Interviewer: A helical glutamate stands out at this site on a DUF4164 domain-containing protein, with a nanobody's CDR2 loop gathered around it. The target's sequence is: MSDVLLTIPEIDRRIAAIRENLRELIEQAAAFSGAADEERASERIAEQEEELERLTKRRDELAKGQA

The starting nanobody, numbered sequentially rather than by an antibody scheme, is: QVQLVESGGALVQPGGSLRLSCAASGFTSGIGLMRWYRQAPGKEREWVAAILLKTGVTTYEDSVKGRFTISRDDARNTVYLQMNSLKPEDTAVYYCAASSKDSRFGGGGGGYRIHWGQGTQVTVSS

How do they meet?

Designer: Every structure and every verdict on binding here comes from calculation, not experiment. That glutamate is the target's E49, and CDR2 also covers the target's hydrophobic L22, I26 and I45. The binder's framework rests against target A30, while CDR3 lies along target E38 and S42.

Interviewer: Binder V57, in CDR2, touches target L22. What does V57I do?

Designer: Predicted affinity is essentially unchanged, so valine stays. Isoleucine reaches target R19 as well as L22, but binder K54 stops packing against target E53, and the changes may offset each other.

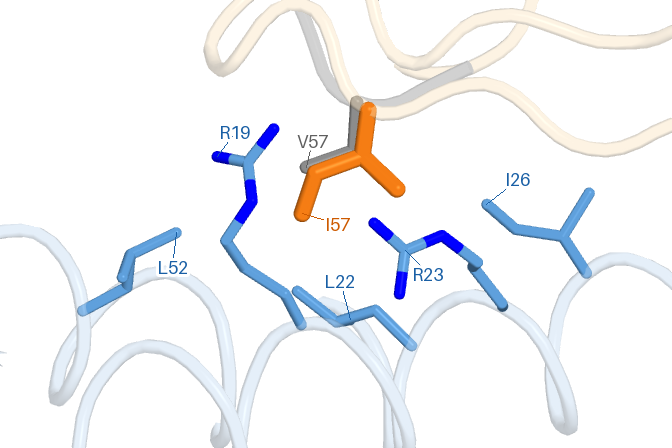
V57I near target R19, L22 and I26, with the old side chain gray, the new one orange and target residues blue. In every panel, a dashed line is a polar contact in that particular model; the description keeps to bonds found in a majority of the models.

Interviewer: Binder L52, also in CDR2, nestles among target L22, I26, I45 and E49. What about L52Y?

Designer: It is predicted to be severely damaging, and leucine stays. No reliable pose emerges, so the new contacts are unknown. The ring may be too bulky for this space.

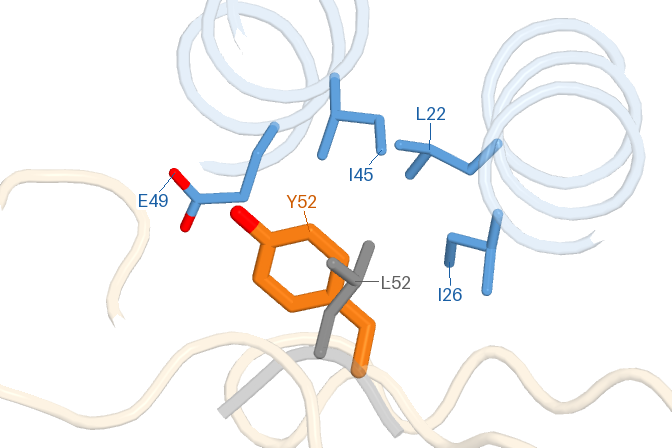
L52Y with target L22, I26, I45 and E49.

Interviewer: Binder A50, in CDR2, only grazes target I26. How does A50F fare?

Designer: It is level by the score and is not kept. Phenylalanine lies against target I26 and A30, and binder V57 reaches target R23, while binder K54 loses its packing against target E53. There seems to be room for a ring, but little reward.

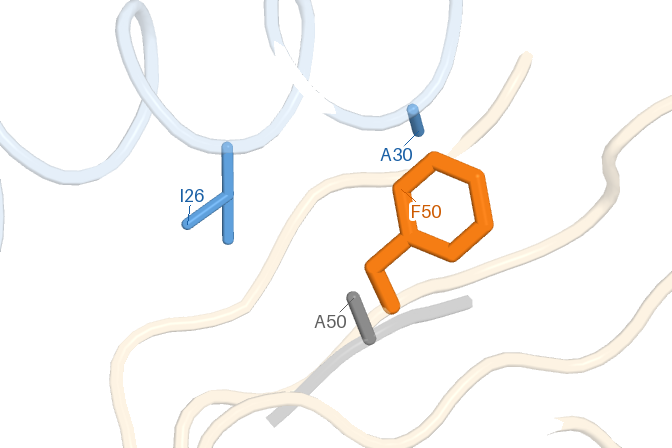
A50F beside target I26 and A30.

Interviewer: And L52F, replacing the binder leucine that sits among target L22, I26, I45 and E49?

Designer: Predicted affinity falls sharply, so leucine remains. Again the pose is uncertain. Since phenylalanine lacks tyrosine's hydroxyl, the large, flat ring is the likely shared problem.

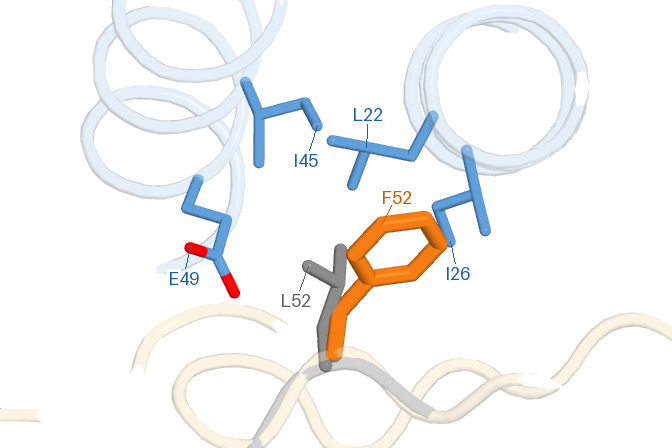
L52F laid onto the earlier pose, with target L22, I26, I45 and E49.

Interviewer: In CDR2, T55 hydrogen-bonds to target E49 and touches the target's own L52, while binder T59 lies against target R23 and I26. What happens with T55S and T59V together?

Designer: This design is superior by the score and becomes the best design so far. Serine keeps the backbone and side-chain hydrogen bonds to E49 but releases target L52, and valine adds target E27. Binder K54 no longer packs against target E53. Valine may suit the nonpolar surface around I26, though neither substitution can take the credit alone.

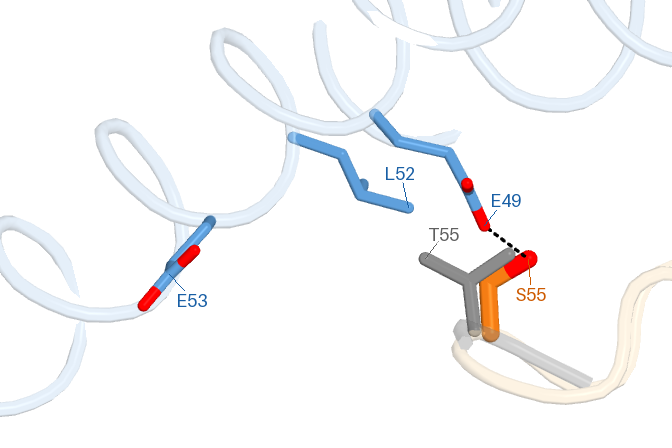
T55S with target E49, L52 and E53.

Interviewer: Binder K54 still forms a salt bridge with target E53, and binder S55 bonds to target E49. What of K54H with S55Y?

Designer: The pair is computed to be unfavorable and is dropped. Histidine makes no lasting contact. Tyrosine leans on target E49 and L52 and gains a backbone hydrogen bond with target R19, but the bonds to E49 disappear. CDR3 also loses contacts with target S42 and E43. Giving up polar partners for the glutamates plausibly explains the cost.

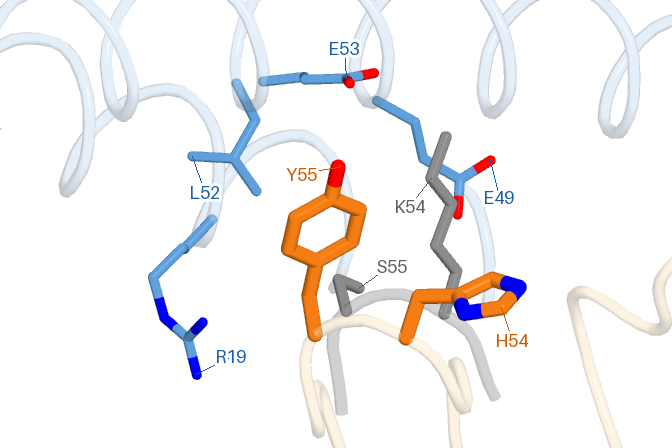
S55Y and K54H with target R19, E49, L52 and E53.

Interviewer: Suppose S55D alone replaces that serine and its hydrogen bonds to target E49?

Designer: Predicted affinity falls, so serine stays. Aspartate touches target L52 but puts a negative charge beside E49, probably trading hydrogen bonding for repulsion. Binder S99 also loses its bond to target S42.

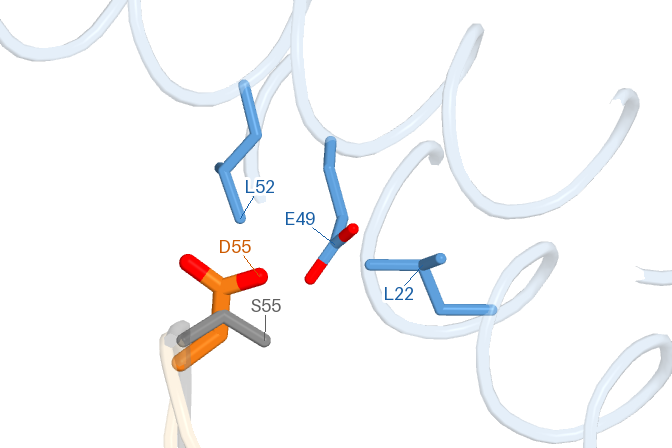
S55D near target L22, E49 and L52.

Interviewer: Binder V57 now touches both target R19 and L22. What does V57I do in this setting?

Designer: Predicted affinity rises, making this the best design so far. Isoleucine has the same partners, so the contacts alone do not explain the gain. Its extra carbon may fit better alongside binder S55 and V59, since the same substitution is neutral without them.

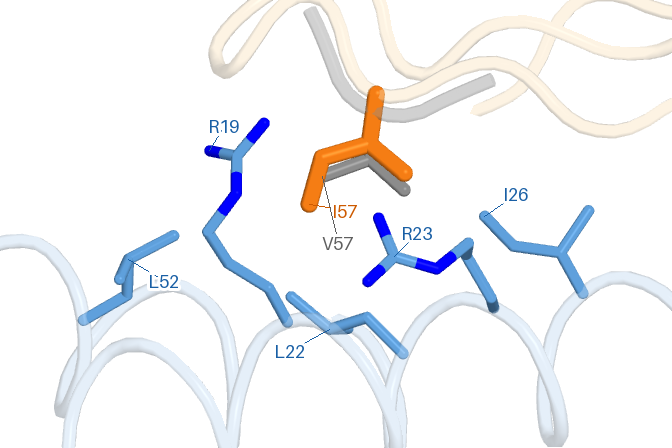
V57I with target R19, L22, R23 and I26.

Interviewer: In CDR3, Y112 rests on target S42 and E43, while binder S55 still bonds to target E49. How do S55D and Y112N fare together?

Designer: The design is inferior by the score, and neither is kept. Aspartate again brings like charges together, and asparagine only skims target E38, E39 and S42. Because S55D is unfavorable by itself in the earlier design, asparagine's share is unclear.

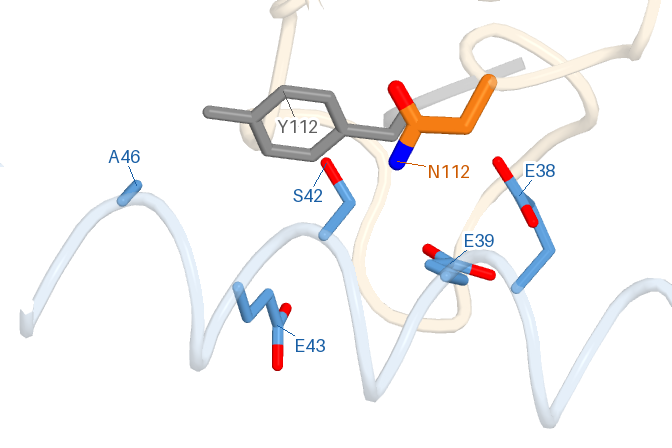
Y112N with target E38, E39, S42 and E43.

Interviewer: Binder I114, in CDR3, lies against target E38. What about I114L?

Designer: It is predicted to be tolerated, without gain, so isoleucine stays. Leucine makes the same contact, suggesting that the exact branching matters little here.

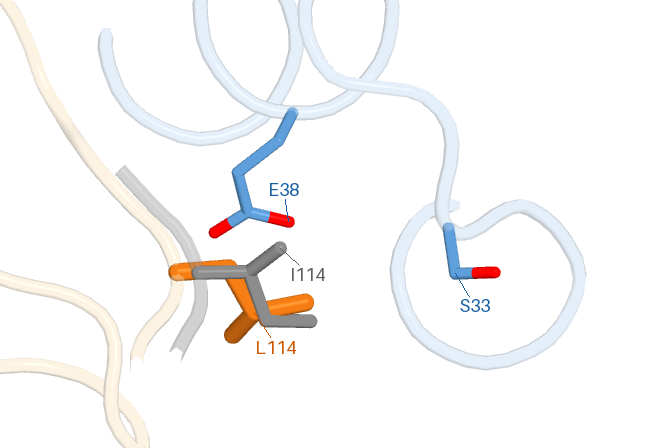
I114L beside target S33 and E38.

Interviewer: Binder G111, in the same loop, just brushes target E39. And G111K?

Designer: Predicted affinity holds steady, and glycine remains. Lysine settles against E39, but no salt bridge appears, which may be why the opposite charge brings no benefit.

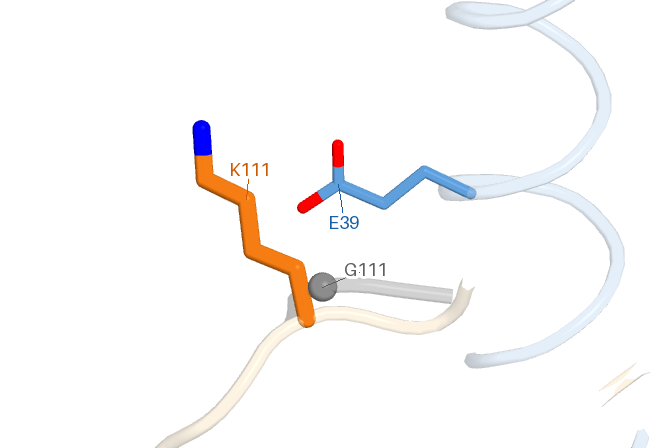
G111K beside target E39.

Interviewer: What does Y112W do, where the binder's tyrosine covers target S42 and E43?

Designer: It is computed to be favorable and gives the best design so far. Tryptophan packs against S42, binder R113 gains a salt bridge with target E39, and binder S55 packs against target E49, although binder S99 loses its bond to S42. The larger ring may help by seating the loop differently.

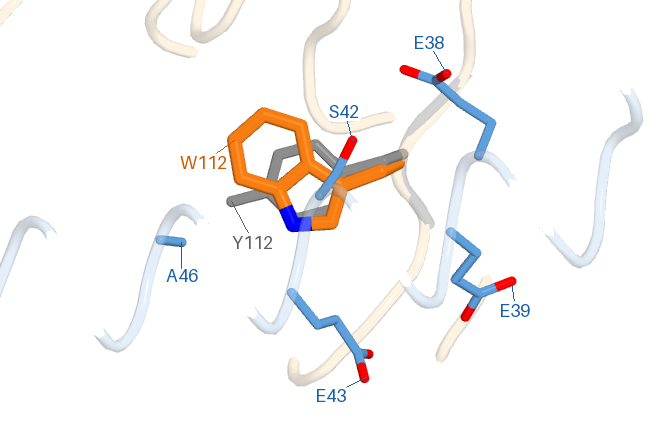
Y112W with target E38, E39, S42 and E43.

Interviewer: With that tryptophan lying on target S42, what follows from W112S?

Designer: Predicted affinity falls steeply, so tryptophan stays. Serine hydrogen-bonds to target E38, but the pose shifts. Binder L52 leaves target L22, binder S55 loses its packing, and the R113 salt bridge breaks. The ring's bulk seems to support the wider interface.

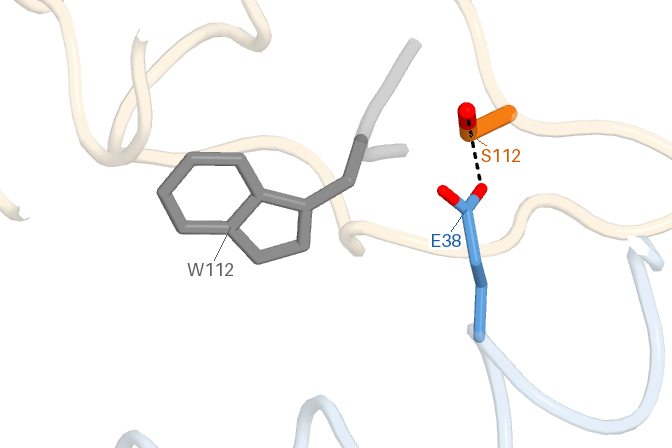
W112S near target E38, with the old binder laid onto the new pose.

Interviewer: Binder V59 touches target R23 and I26, and binder W112 touches target S42. What about restoring the starting residues with V59T and W112Y?

Designer: That is inferior by the score and is set aside. Threonine and tyrosine keep those same partners, so the contacts reveal little. The result agrees with the earlier preference for tryptophan, but does not isolate position 59.

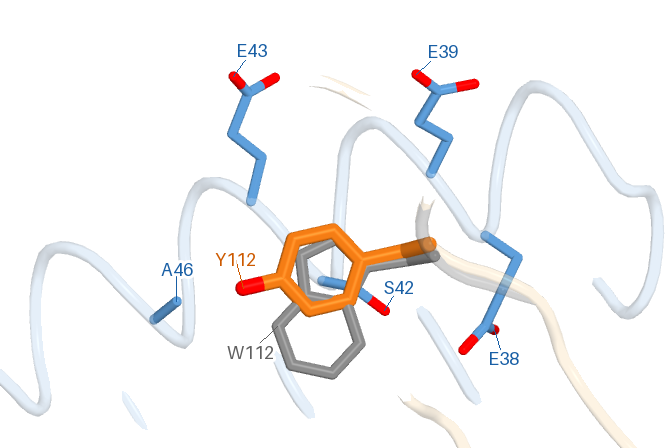
W112Y with target E38, E39, S42 and E43.

Interviewer: Binder G110, in CDR3, makes only glancing contact with target E39 and E43. What does G110A change?

Designer: It is computed to be neutral, and glycine is retained. Alanine's contact is just as faint, so its methyl group probably has little to press against.

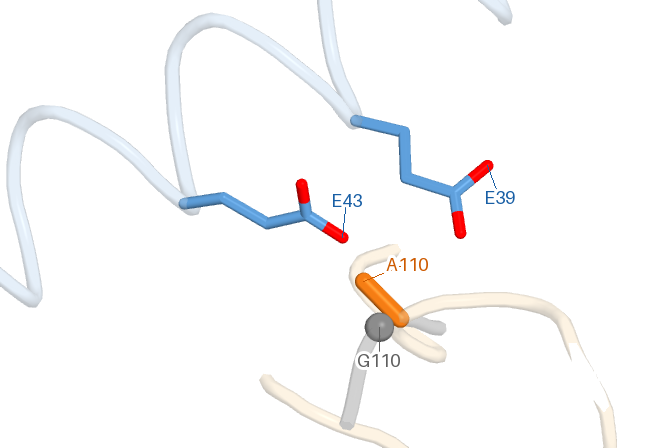
G110A near target E39 and E43.

Interviewer: Binder L52 still meets target L22, I26, I45 and E49. How does L52I compare?

Designer: It is predicted to be damaging, so leucine stays. Isoleucine loses I45 while keeping the others. Binder W112 picks up target E39, but the binder's S55 packing and R113 salt bridge go. The isomers are the same size, so shape seems to matter here as well as bulk.

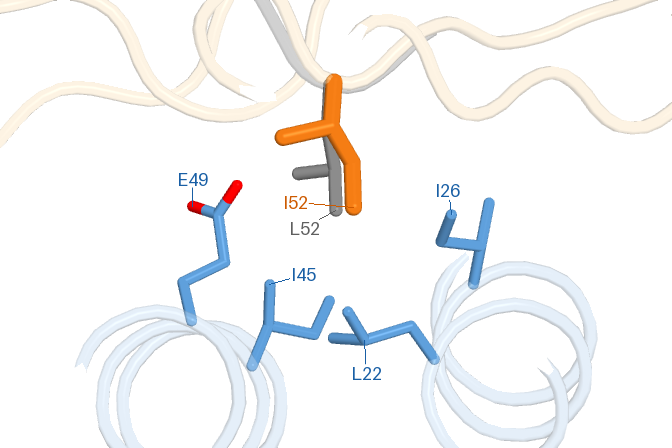
L52I with target L22, I26, I45 and E49.

Interviewer: Binder G111 now has a backbone hydrogen bond to target E39, and binder W112 rests on target S42. What about G111N with W112S?

Designer: The design is far inferior by the score and is discarded. Neither new residue holds a stable contact. Losing the ring could account for this, as W112S alone is strongly unfavorable, so asparagine's effect is unresolved.

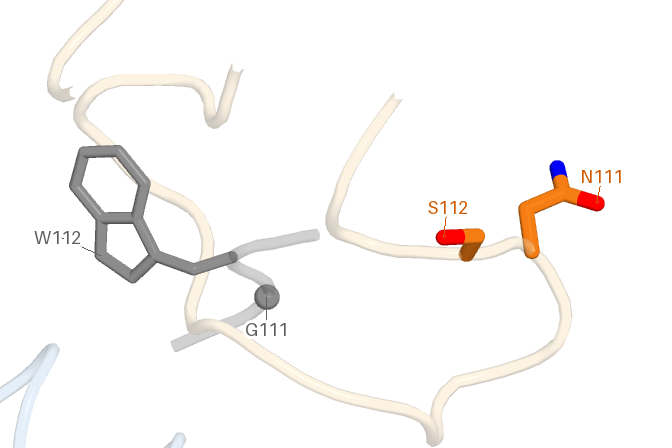
W112S and G111N, with the old binder laid onto the new pose.

Interviewer: Which design comes out best overall?

Designer: The one carrying T55S, V57I, T59V and Y112W. It is far superior to the start by the score, and its interface is modelled with moderate confidence. Its sequence is: QVQLVESGGALVQPGGSLRLSCAASGFTSGIGLMRWYRQAPGKEREWVAAILLKSGITVYEDSVKGRFTISRDDARNTVYLQMNSLKPEDTAVYYCAASSKDSRFGGGGGGWRIHWGQGTQVTVSS

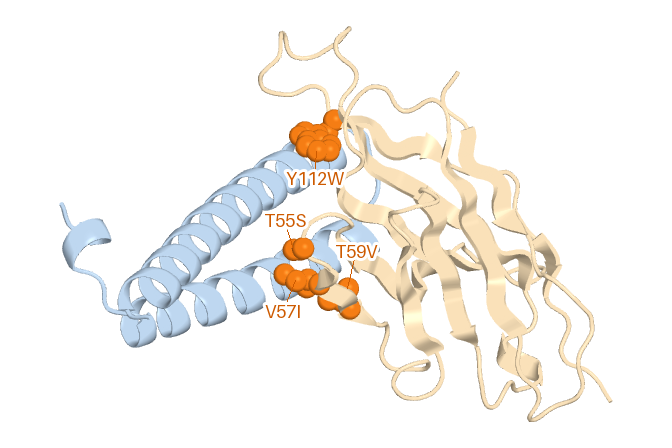
The whole final complex, with the target pale blue, the binder pale orange and side chains that differ from the start as orange spheres.

Interviewer: So what does this target want from a binder?

Designer: The predictions favor aliphatic side chains over the target's hydrophobic patch: leucine at binder position 52, reaching target I45, and isoleucine at 57 in the company of S55 and V59. At binder position 112 they favor a large aromatic against target S42, tryptophan above tyrosine.

The target's glutamates take polar partners: a small hydroxyl residue at binder position 55 for E49, and salt bridges from binder R35, K54 and R113 to E38, E53 and E39, respectively. Binder L33, Y37 and W47 also line the modelled interface, though no substitution tests them.

The predictions argue against rings or isoleucine at binder position 52, aspartate at 55, the K54H and S55Y pair, and shrinking 112 to serine. The larger side chains tried at 50, 110 and 111, like leucine at 114, are tolerated but add no predicted affinity.